Interviewer: What surface does this minibinder cover? The target is an archaeal biotin/lipoyl-binding protein: MKKYRVFVDGIEYLVEVEESEFGVYSIKLGEKEAKIRIEEVLDIKRKERGDIERKDIKTERKIEKKPIIRGEGTTLTAPMPGKVIEVIAKRGSEVKLGDPVIILEAMKMKNEISAPVSGIVKEIRVKEGENVDSGDIIAVIG

The starting binder is: SPPRISVYSEGKDYVIEIEAGGETLRVEAPSREIIYVYLAAVLVAAIEEPKLSPELVERIREVLEENGVYVEPDN

Predicted starting complex, target first:
Amino acid sequence: MKKYRVFVDGIEYLVEVEESEFGVYSIKLGEKEAKIRIEEVLDIKRKERGDIERKDIKTERKIEKKPIIRGEGTTLTAPMPGKVIEVIAKRGSEVKLGDPVIILEAMKMKNEISAPVSGIVKEIRVKEGENVDSGDIIAVIG
Amino acid sequence: SPPRISVYSEGKDYVIEIEAGGETLRVEAPSREIIYVYLAAVLVAAIEEPKLSPELVERIREVLEENGVYVEPDN
Repeated sequence: MKKYRVFVDGIEYLVEVEESEFGVYSIKLGEKEAKIRIEEVLDIKRKERGDIERKDIKTERKIEKKPIIRGEGTTLTAPMPGKVIEVIAKRGSEVKLGDPVIILEAMKMKNEISAPVSGIVKEIRVKEGENVDSGDIIAVIG
Repeated sequence: SPPRISVYSEGKDYVIEIEAGGETLRVEAPSREIIYVYLAAVLVAAIEEPKLSPELVERIREVLEENGVYVEPDN
């Protein structure tokens, strides 16, 4: 295994990694061990499950980008600055992976911002007509 | 298919799922920090032997950059 120093929030982690099998990475972090498997997506049937997204809008030259992962629910953050045109999902309702949560207008385009997981909408942090910045929390889904 | 990233918690663990370029991976770990450590490990191993789709590699790199994660080799 090769050794690397990974820094997260300024904290150093010494990790060892190797490809132990084709498409399988074995990782050792102190006493912890993990295997990460890369799987191919079968194209015909997979299109019917996760193909709701028309665009994956991202800012390539973002100087500041701080998506936040919270431990008690999944946060959905704004991928770019824009204006909230419509709030589609409601607090307390169930959403499925890929369901639209809001419509965001950025650079004269309307973009559907989709749920990253299936779950219950615990919180909607934005309102129609509100301007948001990249990284602002839109919703919490758990 | 457009690339997808899903980040969520499942019980006591955190999960990231990344789908891009006809490939998918899933990382489950007890903390967000450890998820990023595991993703960084996959990224550097994939650079040494580029068997992963370029789209998946780019998406992993974007996640790490967005979270301020960086890697140095241990000589």

Designer: Its first helix lies across a largely hydrophobic face of the target's N-terminal strands, including Val6, Val15 and Ile27, while binder strands pair with exposed backbone on either side. All structures and effects here are computed, and none is confirmed by experiment.

Interviewer: Call the best design so far the parent. What does Y36F do to its affinity?

Designer: Reduces it, by prediction. Either ring on the first helix packs against target Val8, but the pose shifts and binder Thr24 loses target Val41. The hydroxyl may help position the binder.

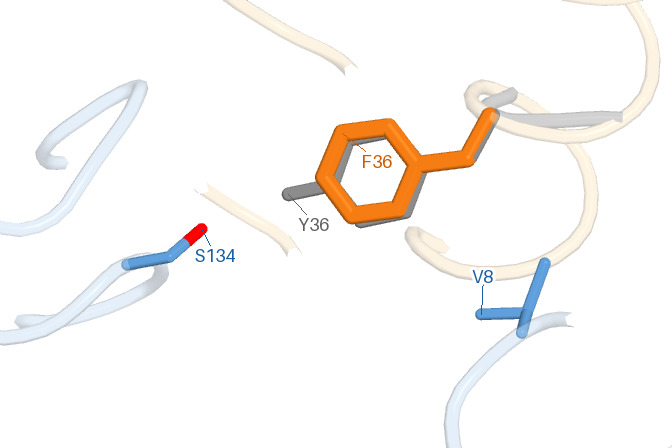
Y36F near target Val8 and Ser134, with the old binder overlaid on the new pose; old side chains are gray, new ones orange and target residues blue. Only one of the repeated predictions is pictured each time, with dashes for its possible hydrogen bonds; the discussion ignores those that don't recur across predictions.

Interviewer: Judge the variant with R26E and E66H: does binding drop?

Designer: Yes, predicted binding drops sharply, and the complex has no reliable arrangement. Binder Arg26 only grazes target Ile36 and Arg37, and binder Glu66 has no consistent partner, so contacts don't explain it.

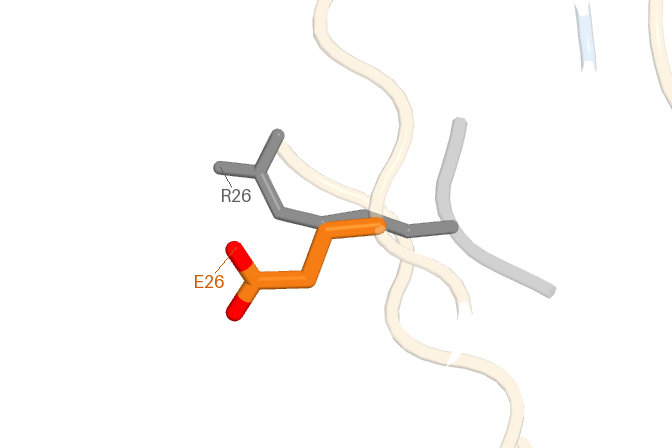
R26E overlaid on the parent's pose, with no target residue near enough to draw.

Interviewer: True or false: E23Q with T24R costs some binding.

Designer: False; predicted binding improves, making this the parent. On the third strand, Gln23 adds a hydrogen bond to target Glu40, and Arg24 adds a salt bridge to target Glu39. Both plausibly suit that acidic loop. The pose also shifts, bringing binder Pro3 and Ile5 onto the target's C-terminal region at Pro79, Asn111 and Glu112.

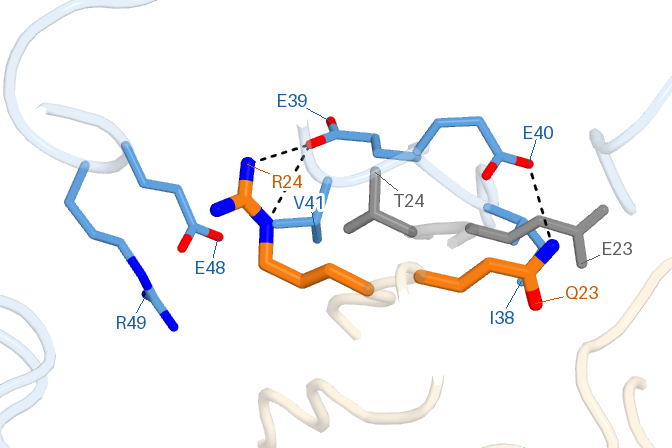
T24R and E23Q beside target Ile38, Glu39, Glu40, Val41 and Arg49.

Interviewer: What does E66S do to affinity?

Designer: Raises it, in the model, so it carries forward. In the shifted pose, Glu66 on the second helix lies against target Met80, Ala106 and Met107. Serine touches only Met80, and binder Glu65 now packs against Met107. A small, neutral residue probably suits this nonpolar patch better than a carboxylate.

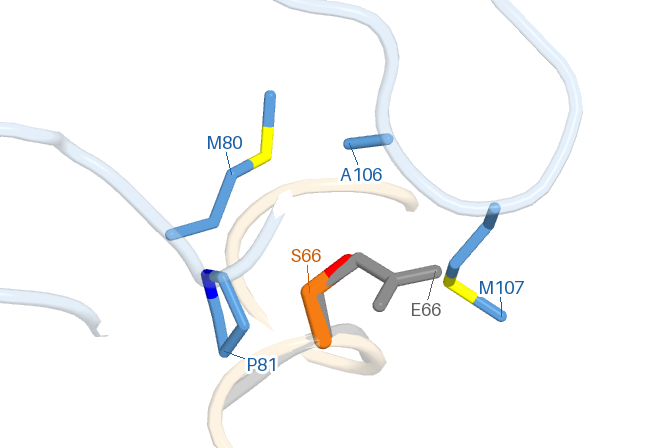
E66S with target Met80, Pro81, Ala106 and Met107.

Interviewer: Does binding drop with I5V, V63A, E65K and V71K?

Designer: Yes, steeply in the prediction, which finds no convincing pose. In the parent, Ile5 packs against target Pro79 and Asn111, Val63 against Met80, Glu65 against Met107, and Val71 against Tyr4 and Val6. Trimming hydrophobic side chains or placing lysine on a greasy face could hurt, but no single substitution can be blamed.

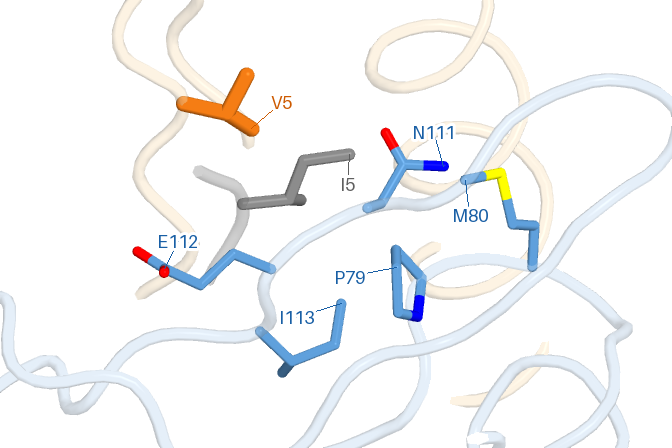
I5V overlaid on the parent's pose, near target Pro79, Asn111 and Glu112.

Interviewer: True or false: E49G with K51L costs binding.

Designer: True, predicted binding weakens. In this binder loop, glycine removes a like charge near target Glu19, but leucine gives up the salt bridge to it, settling against target Phe22, Gly23 and Tyr25. The charge pair may be worth more than that packing, or glycine may loosen the loop.

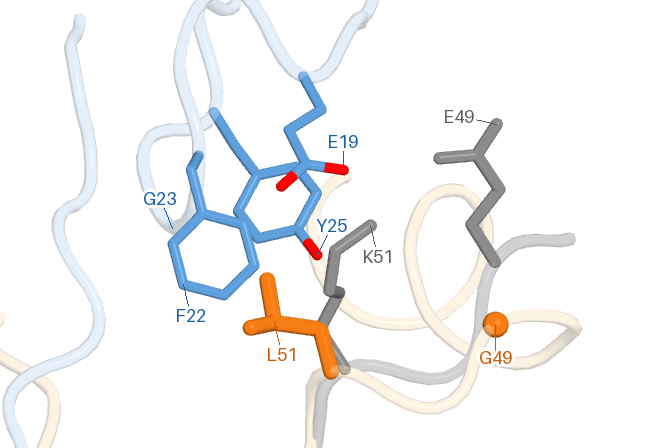
K51L and E49G near target Glu19, Phe22, Gly23 and Tyr25.

Interviewer: How do E17H, R24S, E62A and E72D affect affinity?

Designer: They leave it about level in the prediction, and the parent stays. Ser24 and Asp72 lose salt bridges to target Glu39 and Arg5 but keep their backbone hydrogen bonds, which may matter more. Ala62 only skims the target methionines, and binder position 17 has no lasting contact either way.

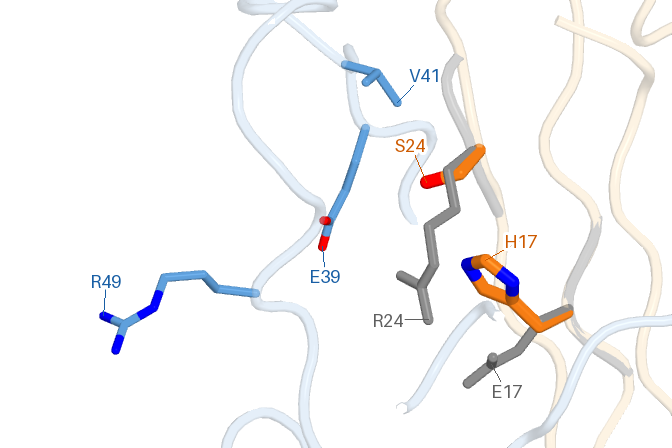
R24S and E17H with target Glu39, Val41 and Arg49.

Interviewer: Judge S6A, V7L, E62M and G68N together: does binding drop?

Designer: No, predicted binding climbs, and this becomes the parent. Glu62 already touches target Met80, Met109 and Asn111; methionine extends that to Ala106 and Met107, a flexible nonpolar chain in a methionine-rich patch. Ala6 loses a hydrogen bond to target Ser114, Leu7 keeps valine's contacts, and Asn68 scarcely engages. Binder Ser9 also gains backbone pairing with target Thr75. Met62 is a plausible contributor, though it isn't isolated.

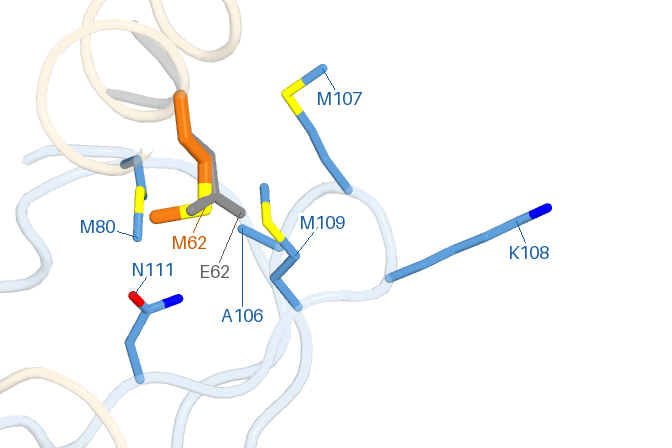
E62M among target Met80, Ala106, Met107, Met109 and Asn111.

Interviewer: True or false: S9E with L25I costs binding.

Designer: False; modelled binding is retained, without displacing the parent. Glu9 keeps the backbone bond to target Thr75 and adds packing there. Ile25 touches target Ile36 as well as Ile38. The extra contact brings no evident benefit.

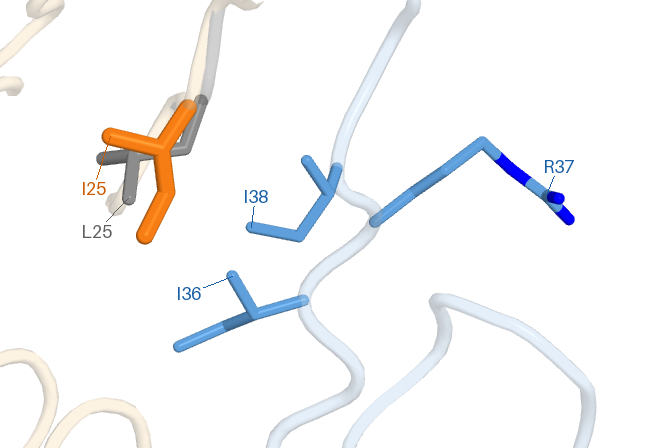
L25I beside target Ile36, Arg37 and Ile38.

Interviewer: What do L7Q, E10I, V37A and V71A do?

Designer: Predicted affinity hardly moves, so they aren't kept. Gln7 adds hydrogen bonds to target Thr77 and the Ala78 backbone, while Ile10 brushes Thr74. Ala37 loses target Val6 and Val15, and Ala71 loses Tyr4. Polar gains may offset the lost packing.

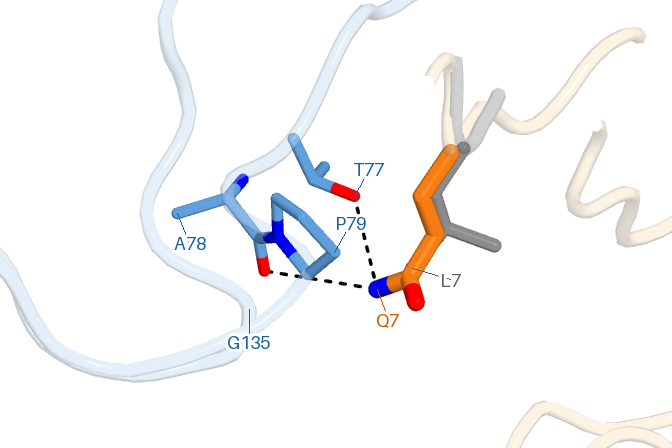
L7Q with target Thr77, Ala78, Pro79 and Gly135.

Interviewer: Does binding drop with I47K and K51R?

Designer: No, it holds steady in the model, and the parent stands. Binder position 47 makes no regular contact with either side chain. Arg51, like lysine, packs against target Phe22 and forms the salt bridge to Glu19.

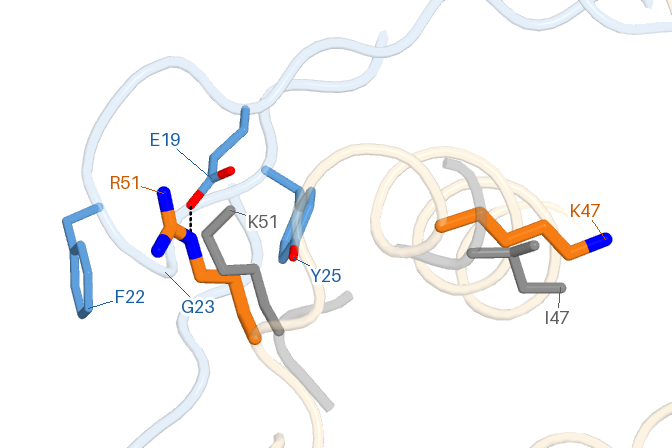
K51R and I47K with target Glu19, Phe22, Gly23 and Tyr25.

Interviewer: True or false: Y8R, E28L, A45R and D74E cost binding.

Designer: True, and the predicted loss is large. Arg8 loses tyrosine's packing against target Leu76. Arg45 puts a bulky positive group on the hydrophobic face, close to target Lys2. Glu74 keeps target Lys3 but leaves Tyr4 and Arg5, and binder position 28 stays clear of the interface. Several of these could share the blame.

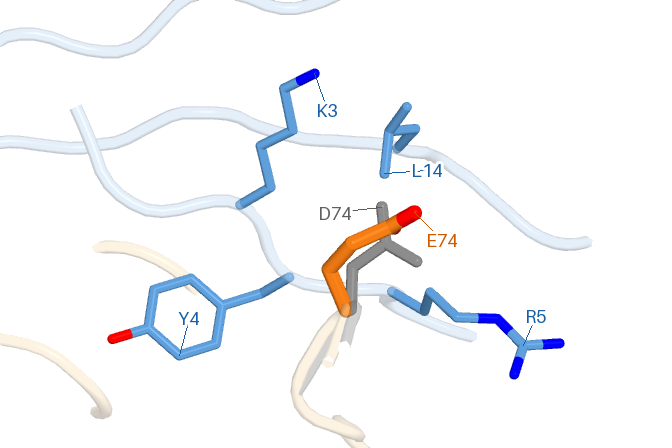
D74E beside target Lys3, Tyr4, Arg5 and Leu14.

Interviewer: What do P3A, R26N, V44Y and E58D do to affinity?

Designer: Little, by prediction, so the parent remains. Ala3 preserves the backbone bond to target Glu112, and Asn26 still only grazes Ile36. Tyr44 keeps its packing against target Tyr4 and adds a hydrogen bond, while the shorter Asp58 loses Met109. These positions seem tolerant, unless the effects cancel.

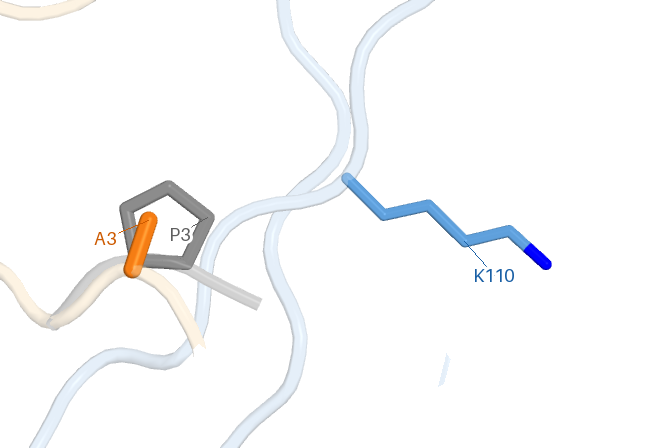
P3A near target Lys110.

Interviewer: Judge K51R alone: does binding drop?

Designer: No, computed binding stays about the same, and lysine is kept. The contacts with target Glu19 and Phe22 persist, suggesting that either long, positive side chain serves.

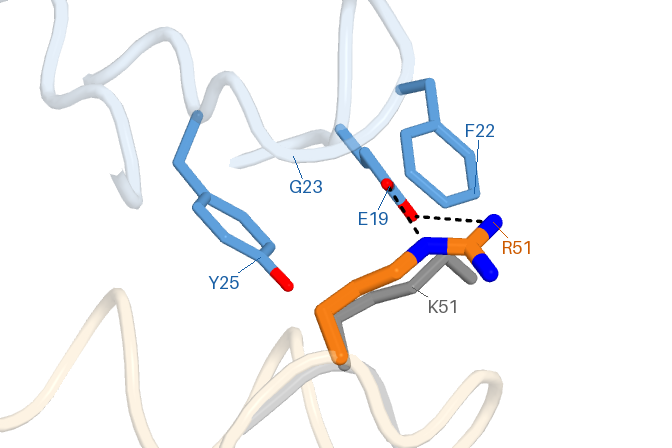
K51R with target Glu19, Phe22, Gly23 and Tyr25.

Interviewer: True or false: E72M costs binding.

Designer: False; predicted binding is preserved, and so is the parent. On the fourth strand, methionine keeps the backbone bond to target Arg5 and the packing against Phe7, but cannot form the salt bridge. As with aspartate, that bridge appears dispensable.

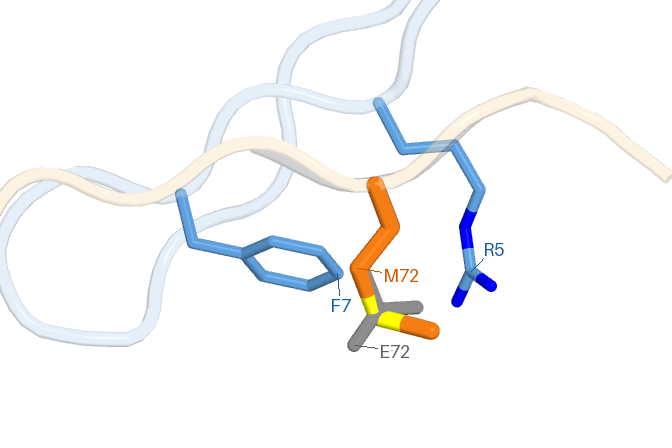
E72M beside target Arg5 and Phe7.

Interviewer: What do Y8W and I34Y do to affinity?

Designer: They reduce it in the model and are discarded. Trp8 touches target Thr74 and Pro116 but, like arginine, loses Leu76. Tyr34 adds target Lys32 to isoleucine's Tyr13 and Leu29, while binder Met62 loses Met107. The larger rings may fit less well, though their effects aren't separated.

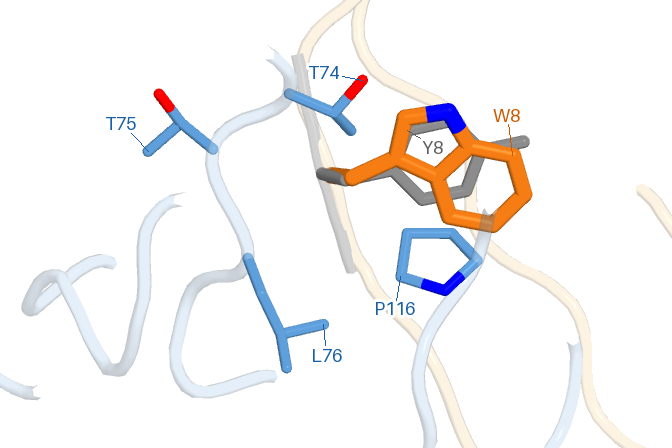
Y8W with target Thr74, Thr75, Leu76 and Pro116.

Interviewer: Which design comes out best?

Designer: The one carrying S6A, V7L, E23Q, T24R, E62M, E66S and G68N, with a confidently modelled interface and far better predicted binding than the start: SPPRIALYSEGKDYVIEIEAGGQRLRVEAPSREIIYVYLAAVLVAAIEEPKLSPELVERIRMVLESNNVYVEPDN

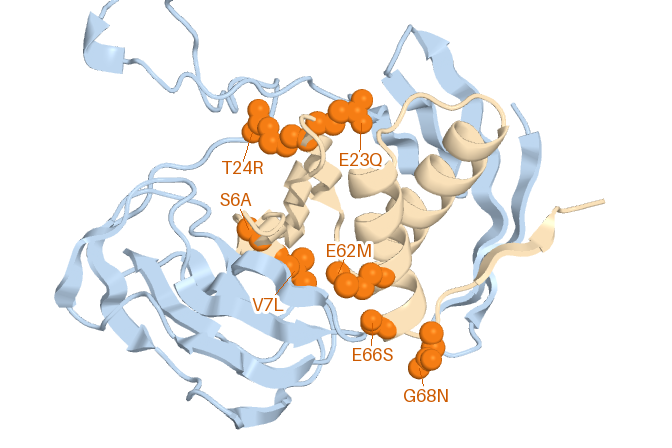
The final complex, with the target pale blue, the binder pale orange and changed side chains as orange spheres.

Interviewer: So what does this target want from a binder?

Designer: The predictions favor covering both its N-terminal sheet and its C-terminal region. The first helix supplies hydrophobic packing through Ile34, Val37, Tyr38, Ala41, Val42 and Ala45. Binder backbone pairs with the target around positions 3 to 9, 22 to 24 and 70 to 74, where several side chains can vary and the salt bridges at 24 and 72 look optional.

Against the target's methionines, the predictions favor a small, neutral residue at binder position 66 and probably methionine at 62. They also favor tyrosine at 36, probably tyrosine at 8, and lysine or arginine at 51 opposite target Glu19. Avoid removing the Tyr36 hydroxyl. On less certain evidence from combined substitutions, avoid positive charges at 45 and 71, larger rings at 8 and 34, and trimming Ile5 and Val63 together.